The target was a DUF1127 domain-containing protein from Rhodobacterales.

Target sequence: MAYANITEHLGHGLTARIRTALDAYKAARTQRAEYRRTVDELSNLSDRELTDLGLGRYDIPEVARRHVYGH

Starting minibinder sequence: MSEEERLRRLLVRVLRRMIRRALRRLRRRGGPPSRSTHIDIVIRALARVRAHGGDEASLDALLAEEDAAEAADD

Here is the predicted structure of the unmutated complex.
């Protein structure tokens, strides 16, 4: 009884799905870190410094989101 | 003044120059930008700073680039 082909076929599909999930996880982790970094950088600016850039402090989440996620 | 505070002030100077030049160029072509367009200009400036590394030498180089670009626009 030789079901090695079936087992190997399922193993390839599972391995590809695991790799895809890991790549998505790594991408999401990188984006989260970039979002936090952007928020931290802008949050360190005073209200006057933000105004000099044409921003309010409550604009920071939107700027960071669009910078990192594109929308 | 601490090194971090000096770097922050330089960062704001560079970003303001980039944003001001972009707004000046846009105003010559049309009316004032929407808030969304202004935010896109800020995002572009941030991306340039990060591409250069964000340290003092990189910020000084960016400021020099903005000065040269502004002179060329004249």
């Amino acid at each position: 009884m030789a079901y090695a082909n079936i087992t190997e076929h399922l193993g390839h599909g599972l391995t590809a799905r695991i790799r895809t999930a890991l790549d998505a996880y790594k991408a999401a982790r990188t984006q989260r870190a970039e979002y936090r970094r952007t928020v931290d950088e802008l949050s360190n600016l005073s209200d006057r410094e933000l105004t000099d850039l044409g921003l309010g402090r409550y604009d920071i989440p939107e700027v960071a989101r669009r910078h990192v996620y594109g929308h | 003044m601490s090194e971090e505070e000096r770097l922050r002030r330089l960062l704001v100077r560079v970003l303001r120059r980039m944003i001001r030049r972009a707004l000046r160029r846009l105003r010559r072509r049309g009316g004032p930008p929407s808030r969304s367009t202004h935010i896109d200009i800020v995002i572009r400036a941030l991306a340039r700073v990060r591409a250069h590394g964000g340290d003092e030498a990189s910020l000084d180089a960016l400021l020099a680039e903005e000065d040269a670009a502004e002179a060329a626009d004249d």

All structures and binding outcomes described here were computed, and none was measured.

The binder mutant R16D+R35E was predicted to impair binding severely relative to the starting design, which served as the template until bettered. Arg16 had grazed the target's Asp52 and Leu53, while Arg35 had formed salt bridges with its Asp59 and Glu62. The mutant could not be placed reliably on the target, perhaps because both changes brought negative charge toward acidic residues.

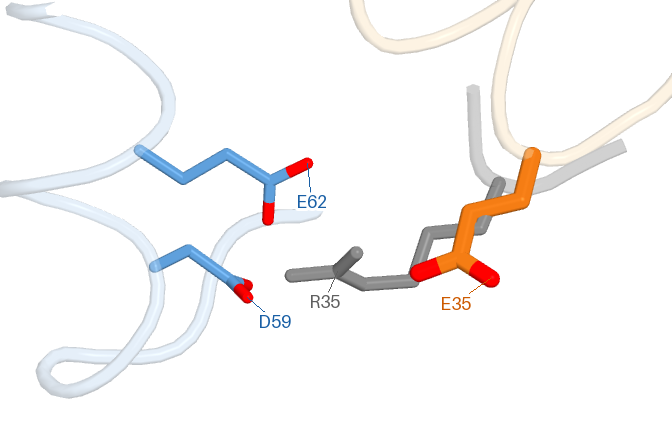
R35E near the target's Asp59 and Glu62, with the old side chain gray, the new one orange and target residues blue. The close-ups each come from a single predicted structure, whose polar contacts are dashed; the text follows the consensus of the predictions, so the two can differ.

R35L+L46I was predicted to impair binding. Leucine at binder position 35 lost the salt bridges and found no lasting partner. Ile46, also in helix 2, still lay against the target's Leu42 and added His67, so the missing charge seemed the likelier cause.

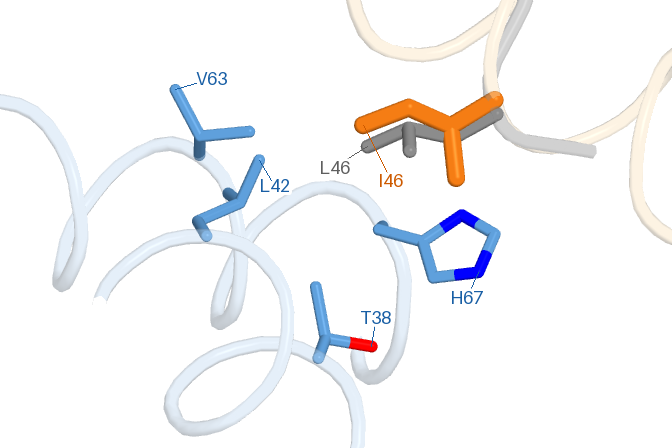
L46I with the target's Thr38, Leu42, Val63 and His67.

For I43L+A47G, the prediction was a large impairment of binding. Leu43 kept isoleucine's contacts with the target's Arg66 and His67 and added Val63, while Gly47 lost alanine's faint touch on His67. These contacts hardly explained the result, although glycine could have destabilized helix 2.

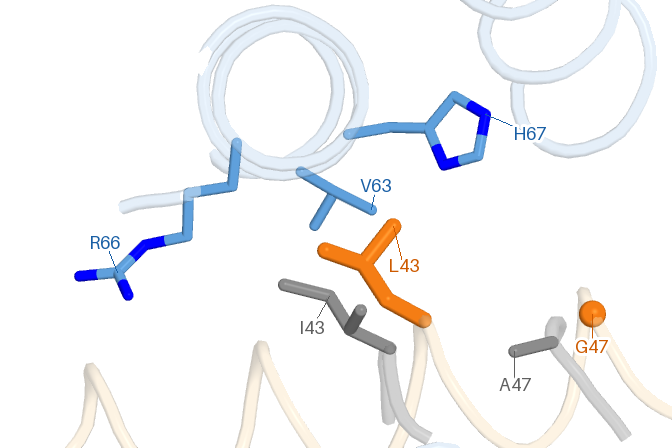
I43L+A47G beside the target's Val63, Arg66 and His67.

V12N+I43G was predicted to weaken binding. In helix 1, Val12 had rested on the target's Leu45 and Glu49, but the polar asparagine kept only Glu49. Gly43 left Arg66 and merely brushed His67. The binder's Arg8 picked up the target's Asn44, but lost nonpolar packing or a more flexible helix may have outweighed that.

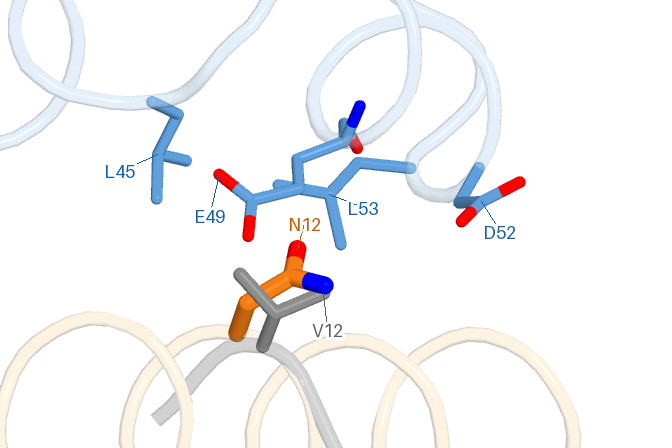
V12N among the target's Leu45, Glu49, Asp52 and Leu53.

Binding was also predicted to suffer with V42I+H52N. Ile42 met the target's Leu55 as valine had, and binder position 52 had no regular target contact in either form. However, the binder's His38 lost its packing against the target's Gly54, and Ile39 lost Glu62. The extra methyl group may have displaced this part of helix 2.

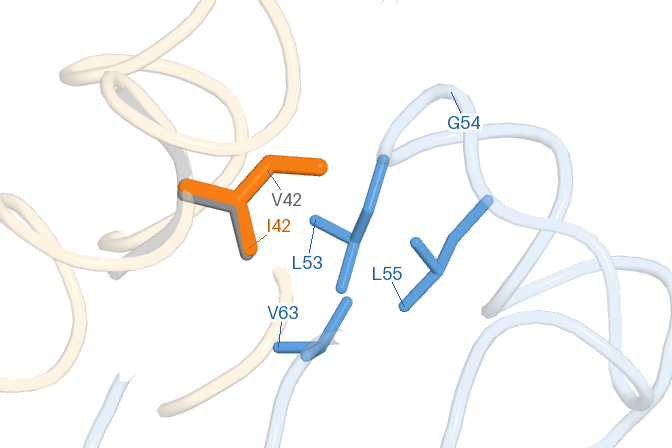
V42I with the target's Leu53, Gly54, Leu55 and Val63.

R35K+D40E left predicted binding about the same, and the template was retained. Lys35 kept the salt bridge to the target's Asp59 but not to Glu62. Glu40 only skimmed the target's Arg66, with which Asp40 had paired. Set beside the glutamate and leucine mutants, this suggested that positive charge at position 35 mattered more than the exact pairing.

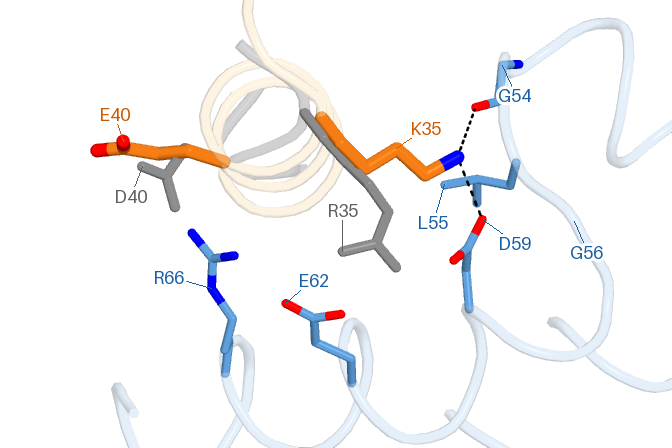
R35K+D40E near the target's Leu55, Asp59, Glu62 and Arg66.

R16I+I39W was predicted to impair binding greatly. Ile16 leaned on the target's Asp52 with no charge to complement it. Trp39 added Asp59 to isoleucine's partners on the target, Glu62, Val63 and Arg66. Meanwhile the binder's Arg35 lost its bridge to Glu62, and Ser36 its backbone hydrogen bond with Arg66. The bulky indole may have crowded out its neighbours.

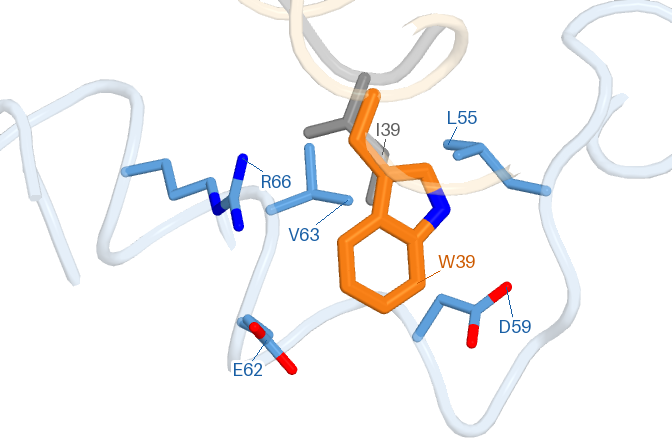
I39W against the target's Asp59, Glu62, Val63 and Arg66.

L7R+L11F was predicted to improve binding and became the template. Neither leucine, both in helix 1, had engaged the target consistently, and Arg7 did not do so in this model. Phe11 just reached the target's Glu41 and Leu45, and the binder's Leu46 gained contact with His67. The larger ring may have begun to fill an empty space, but the two changes were not tested separately.

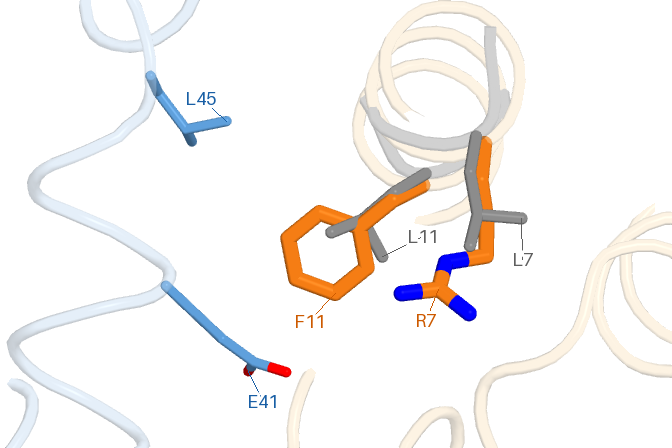
L7R+L11F with the target's Glu41 and Leu45.

On this template, R8K+R50I was predicted to impair binding. Arg8 had lain against the target's Leu45 and paired with Glu49, whereas lysine turned to Asn44 and hydrogen-bonded to its backbone. Arg50, in helix 2, had bridged the target's Glu34 and Glu41 and hydrogen-bonded to Thr38, despite lying near the like-charged Arg37. Isoleucine offered only contact with His67. The binder's Ser36 also lost its backbone bond, so the loss of polar interactions was a plausible cause.

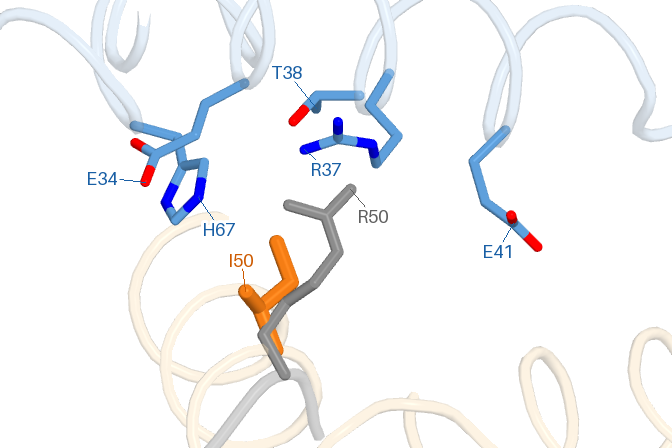
R50I among the target's Glu34, Arg37, Thr38, Glu41 and His67.

A steep fall in binding was predicted for H38Y+I43L. Tyr38 preserved histidine's hydrogen bond to the target's Leu53 backbone and its packing on Gly54, and Leu43 again added Val63. Elsewhere, the binder's Val12 gained Leu53 while Ile19 lost it, Leu46 left His67, and Arg50 lost its bridge to Glu34. Such scattered effects suggested that the binder had shifted. Both Leu43 mutants fared very poorly, though each carried another change.

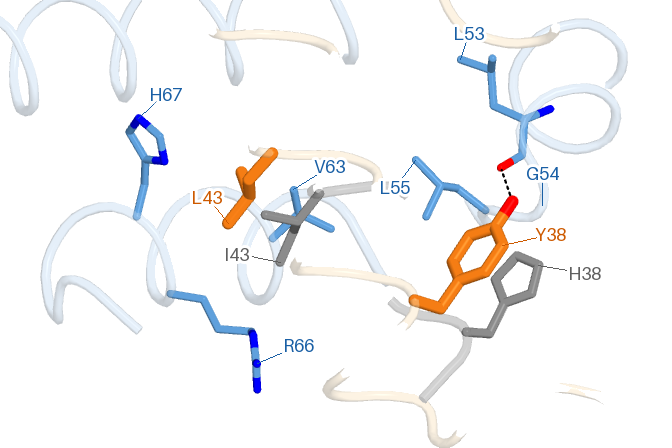
H38Y+I43L with the target's Leu53, Gly54, Val63, Arg66 and His67.

L15V+R50I was predicted to impair binding markedly. The shorter Val15 still reached the target's Leu53. Ile50 sat against the target's Arg37 and Thr38 but could form neither salt bridges nor a side-chain hydrogen bond, and the binder's Leu46 moved from His67 to Leu42. This again pointed to the value of Arg50, with looser packing at position 15 possibly adding to the cost.

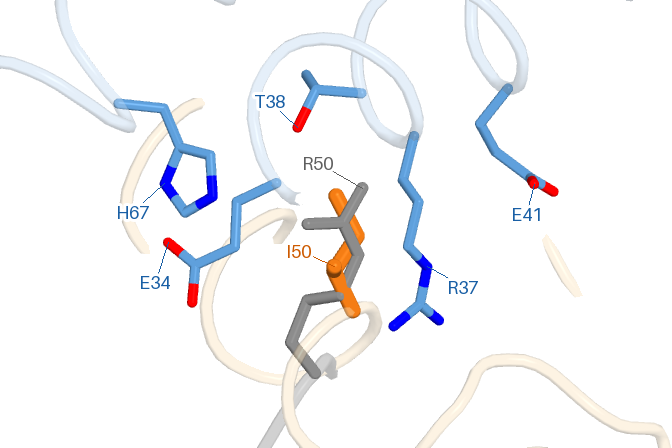
R50I beside the target's Glu34, Arg37, Thr38, Glu41 and His67.

With R8A+A47V, predicted binding was impaired. Ala8 gave up both the packing against the target's Leu45 and the salt bridge to Glu49, while Val47 brushed His67 just as alanine had. Together with the lysine mutant, this suggested that arginine's reach and broad charged tip suited position 8.

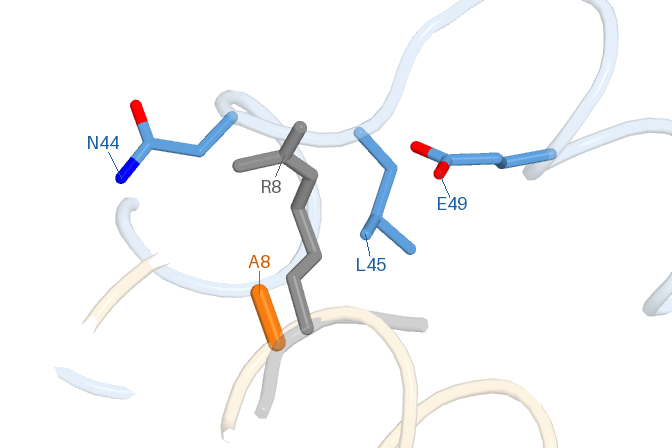
R8A near the target's Asn44, Leu45 and Glu49.

S36E+I39L was predicted to improve binding, and this mutant was carried forward as the template. Glu36 replaced serine's backbone hydrogen bond to the target's Arg66 with a salt bridge, although it lay near the like-charged Glu62. Leu39 touched the target's Leu55, Glu62, Val63 and Arg66 only lightly, where isoleucine had packed against the last three. The binder's Ile43 gained Val63, and Arg50 gained His67. Either the new charge pair or a better seating of helix 2 could have been responsible.

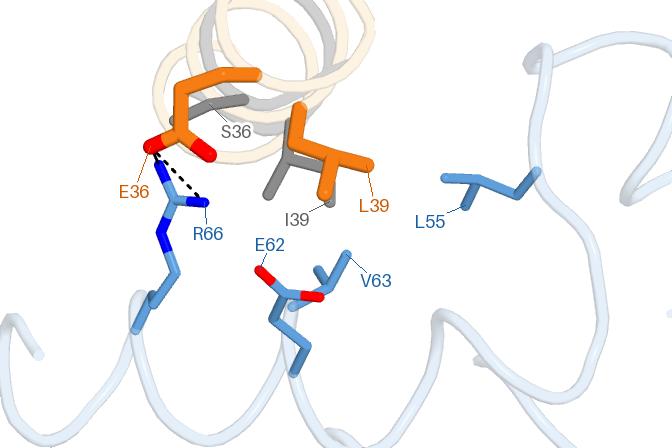
S36E+I39L with the target's Leu55, Glu62, Val63 and Arg66.

R16H+I19M was predicted to impair binding substantially. In the current template, Arg16 formed a salt bridge with the target's Asp52, which the mostly neutral histidine reduced to simple contact. Met19 stayed on the target's Leu53 as isoleucine had, and the binder's Ile43 lost Val63. Every replacement of Arg16 had come with a large predicted loss, suggesting a need for its charge, although none was tested alone.

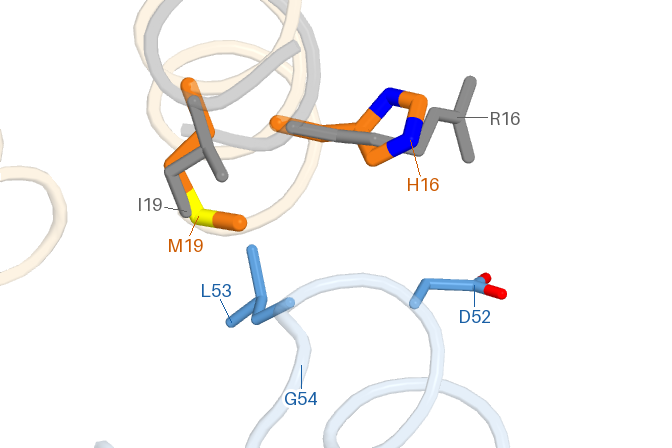
R16H+I19M beside the target's Asp52, Leu53 and Gly54.

R7Y+I43Y, too, was predicted to impair binding heavily. Arg7 by now paired with the target's Glu41, close to Arg37, and tyrosine only grazed those residues. Tyr43 kept the target's Arg66 and His67 but lost Val63, while the binder's Leu39 settled against Asp59 and Glu62. The lost salt bridge, an ill-fitting ring at position 43, or both may have been to blame.

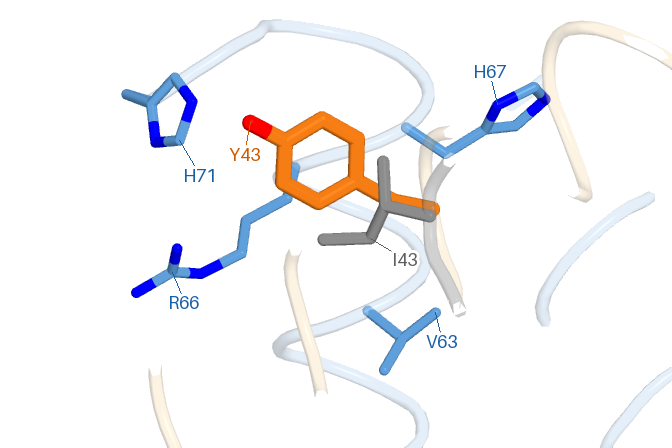
I43Y with the target's Val63, Arg66, His67 and His71.

I43A+E70D made little difference to predicted binding, so the template stood. Ala43 still met the target's Arg66 and His67 but not Val63, and binder position 70, in helix 3, made no lasting target contact with either acid. The binder's Leu39 packed against Asp59, Glu62 and Val63, perhaps compensating for the smaller side chain. Its Phe11 lost the target's Leu42, and Arg50 stopped packing against Thr38.

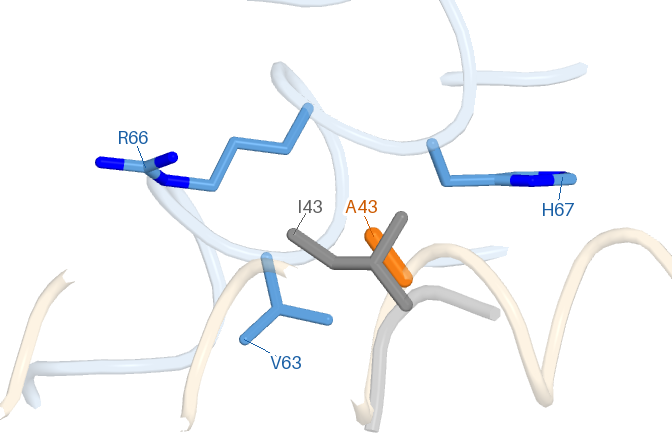
I43A, from I43A+E70D, near the target's Val63, Arg66 and His67.

Predicted binding was likewise essentially unchanged by I43A+D67E, which was not adopted. Binder position 67, in helix 3, had no steady partner on the target before or after. Ala43 and Leu39 behaved as in the previous mutant. The binder's Arg50 lost both its packing and its hydrogen bond with the target's Thr38, suggesting that its salt bridges mattered more.

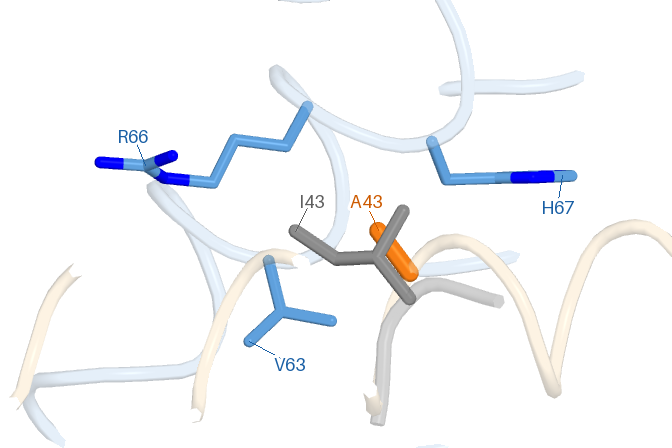
I43A, from I43A+D67E, beside the target's Val63, Arg66 and His67.

T37V+I43A was predicted neither to improve nor to impair binding appreciably, and the template remained. Neither threonine nor valine at binder position 37 held a target contact. Ala43 again lost the target's Val63, Leu39 packed more closely, and Arg50 let go of Thr38. With a different non-contacting partner each time, alanine appeared to be an acceptable substitute for Ile43.

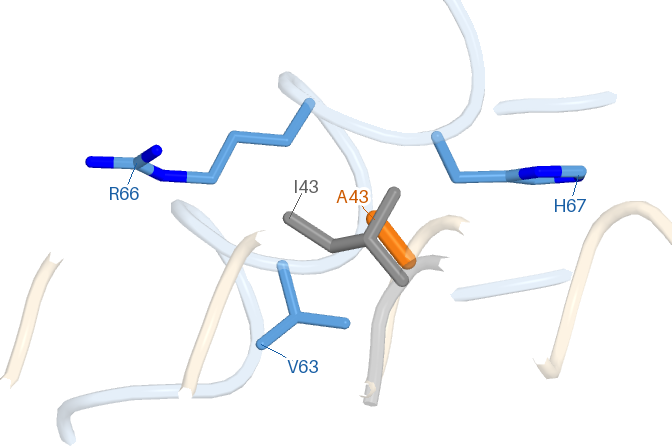
I43A, from T37V+I43A, with the target's Val63, Arg66 and His67.

The best design overall carried L7R+L11F+S36E+I39L. It was predicted to bind far better than the starting design, and its interface was modelled with confidence.

Final sequence: MSEEERRRRLFVRVLRRMIRRALRRLRRRGGPPSRETHLDIVIRALARVRAHGGDEASLDALLAEEDAAEAADD

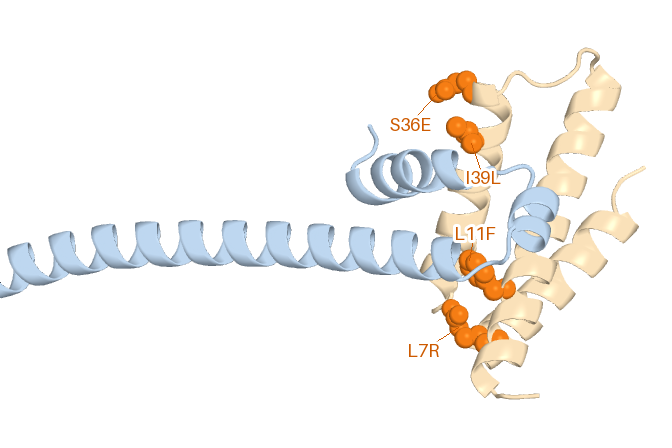
The final complex, with the target pale blue, the binder pale orange and side chains differing from the start as orange spheres.

The predictions favored a binder that met this target's acidic residues with positive charge. In the final model, the binder's Arg7 paired with the target's Glu41, Arg16 with Asp52, Arg35 with Asp59 and Glu62, and Arg50 with Glu34 and Glu41. Arg8, lying against Leu45, was also preferred to lysine or alanine, whereas lysine was tolerated at position 35. The target's Arg66 was matched by acids at binder positions 36 and 40.

Between these charges, the predictions favored well-fitted nonpolar side chains. In helix 1, Phe11 covered the target's Glu41, Leu42 and Leu45, Val12 met Leu45 and Glu49, and Leu15 and Ile19 met Leu53. In helix 2, Val42 lay on the target's Leu55, Leu46 on His67, and Ile43 on Val63, Arg66 and His67, with alanine also accepted there. Leu39 made only light contact, and His38 hydrogen-bonded to the target's Leu53 backbone.

Judging from paired changes, the predictions disfavored removing or reversing the interface's positive charges, placing glycine in helix 2, introducing larger aromatic rings at binder positions 38, 39 or 43, and using leucine at 43. Added contacts alone were a poor guide to better predicted binding.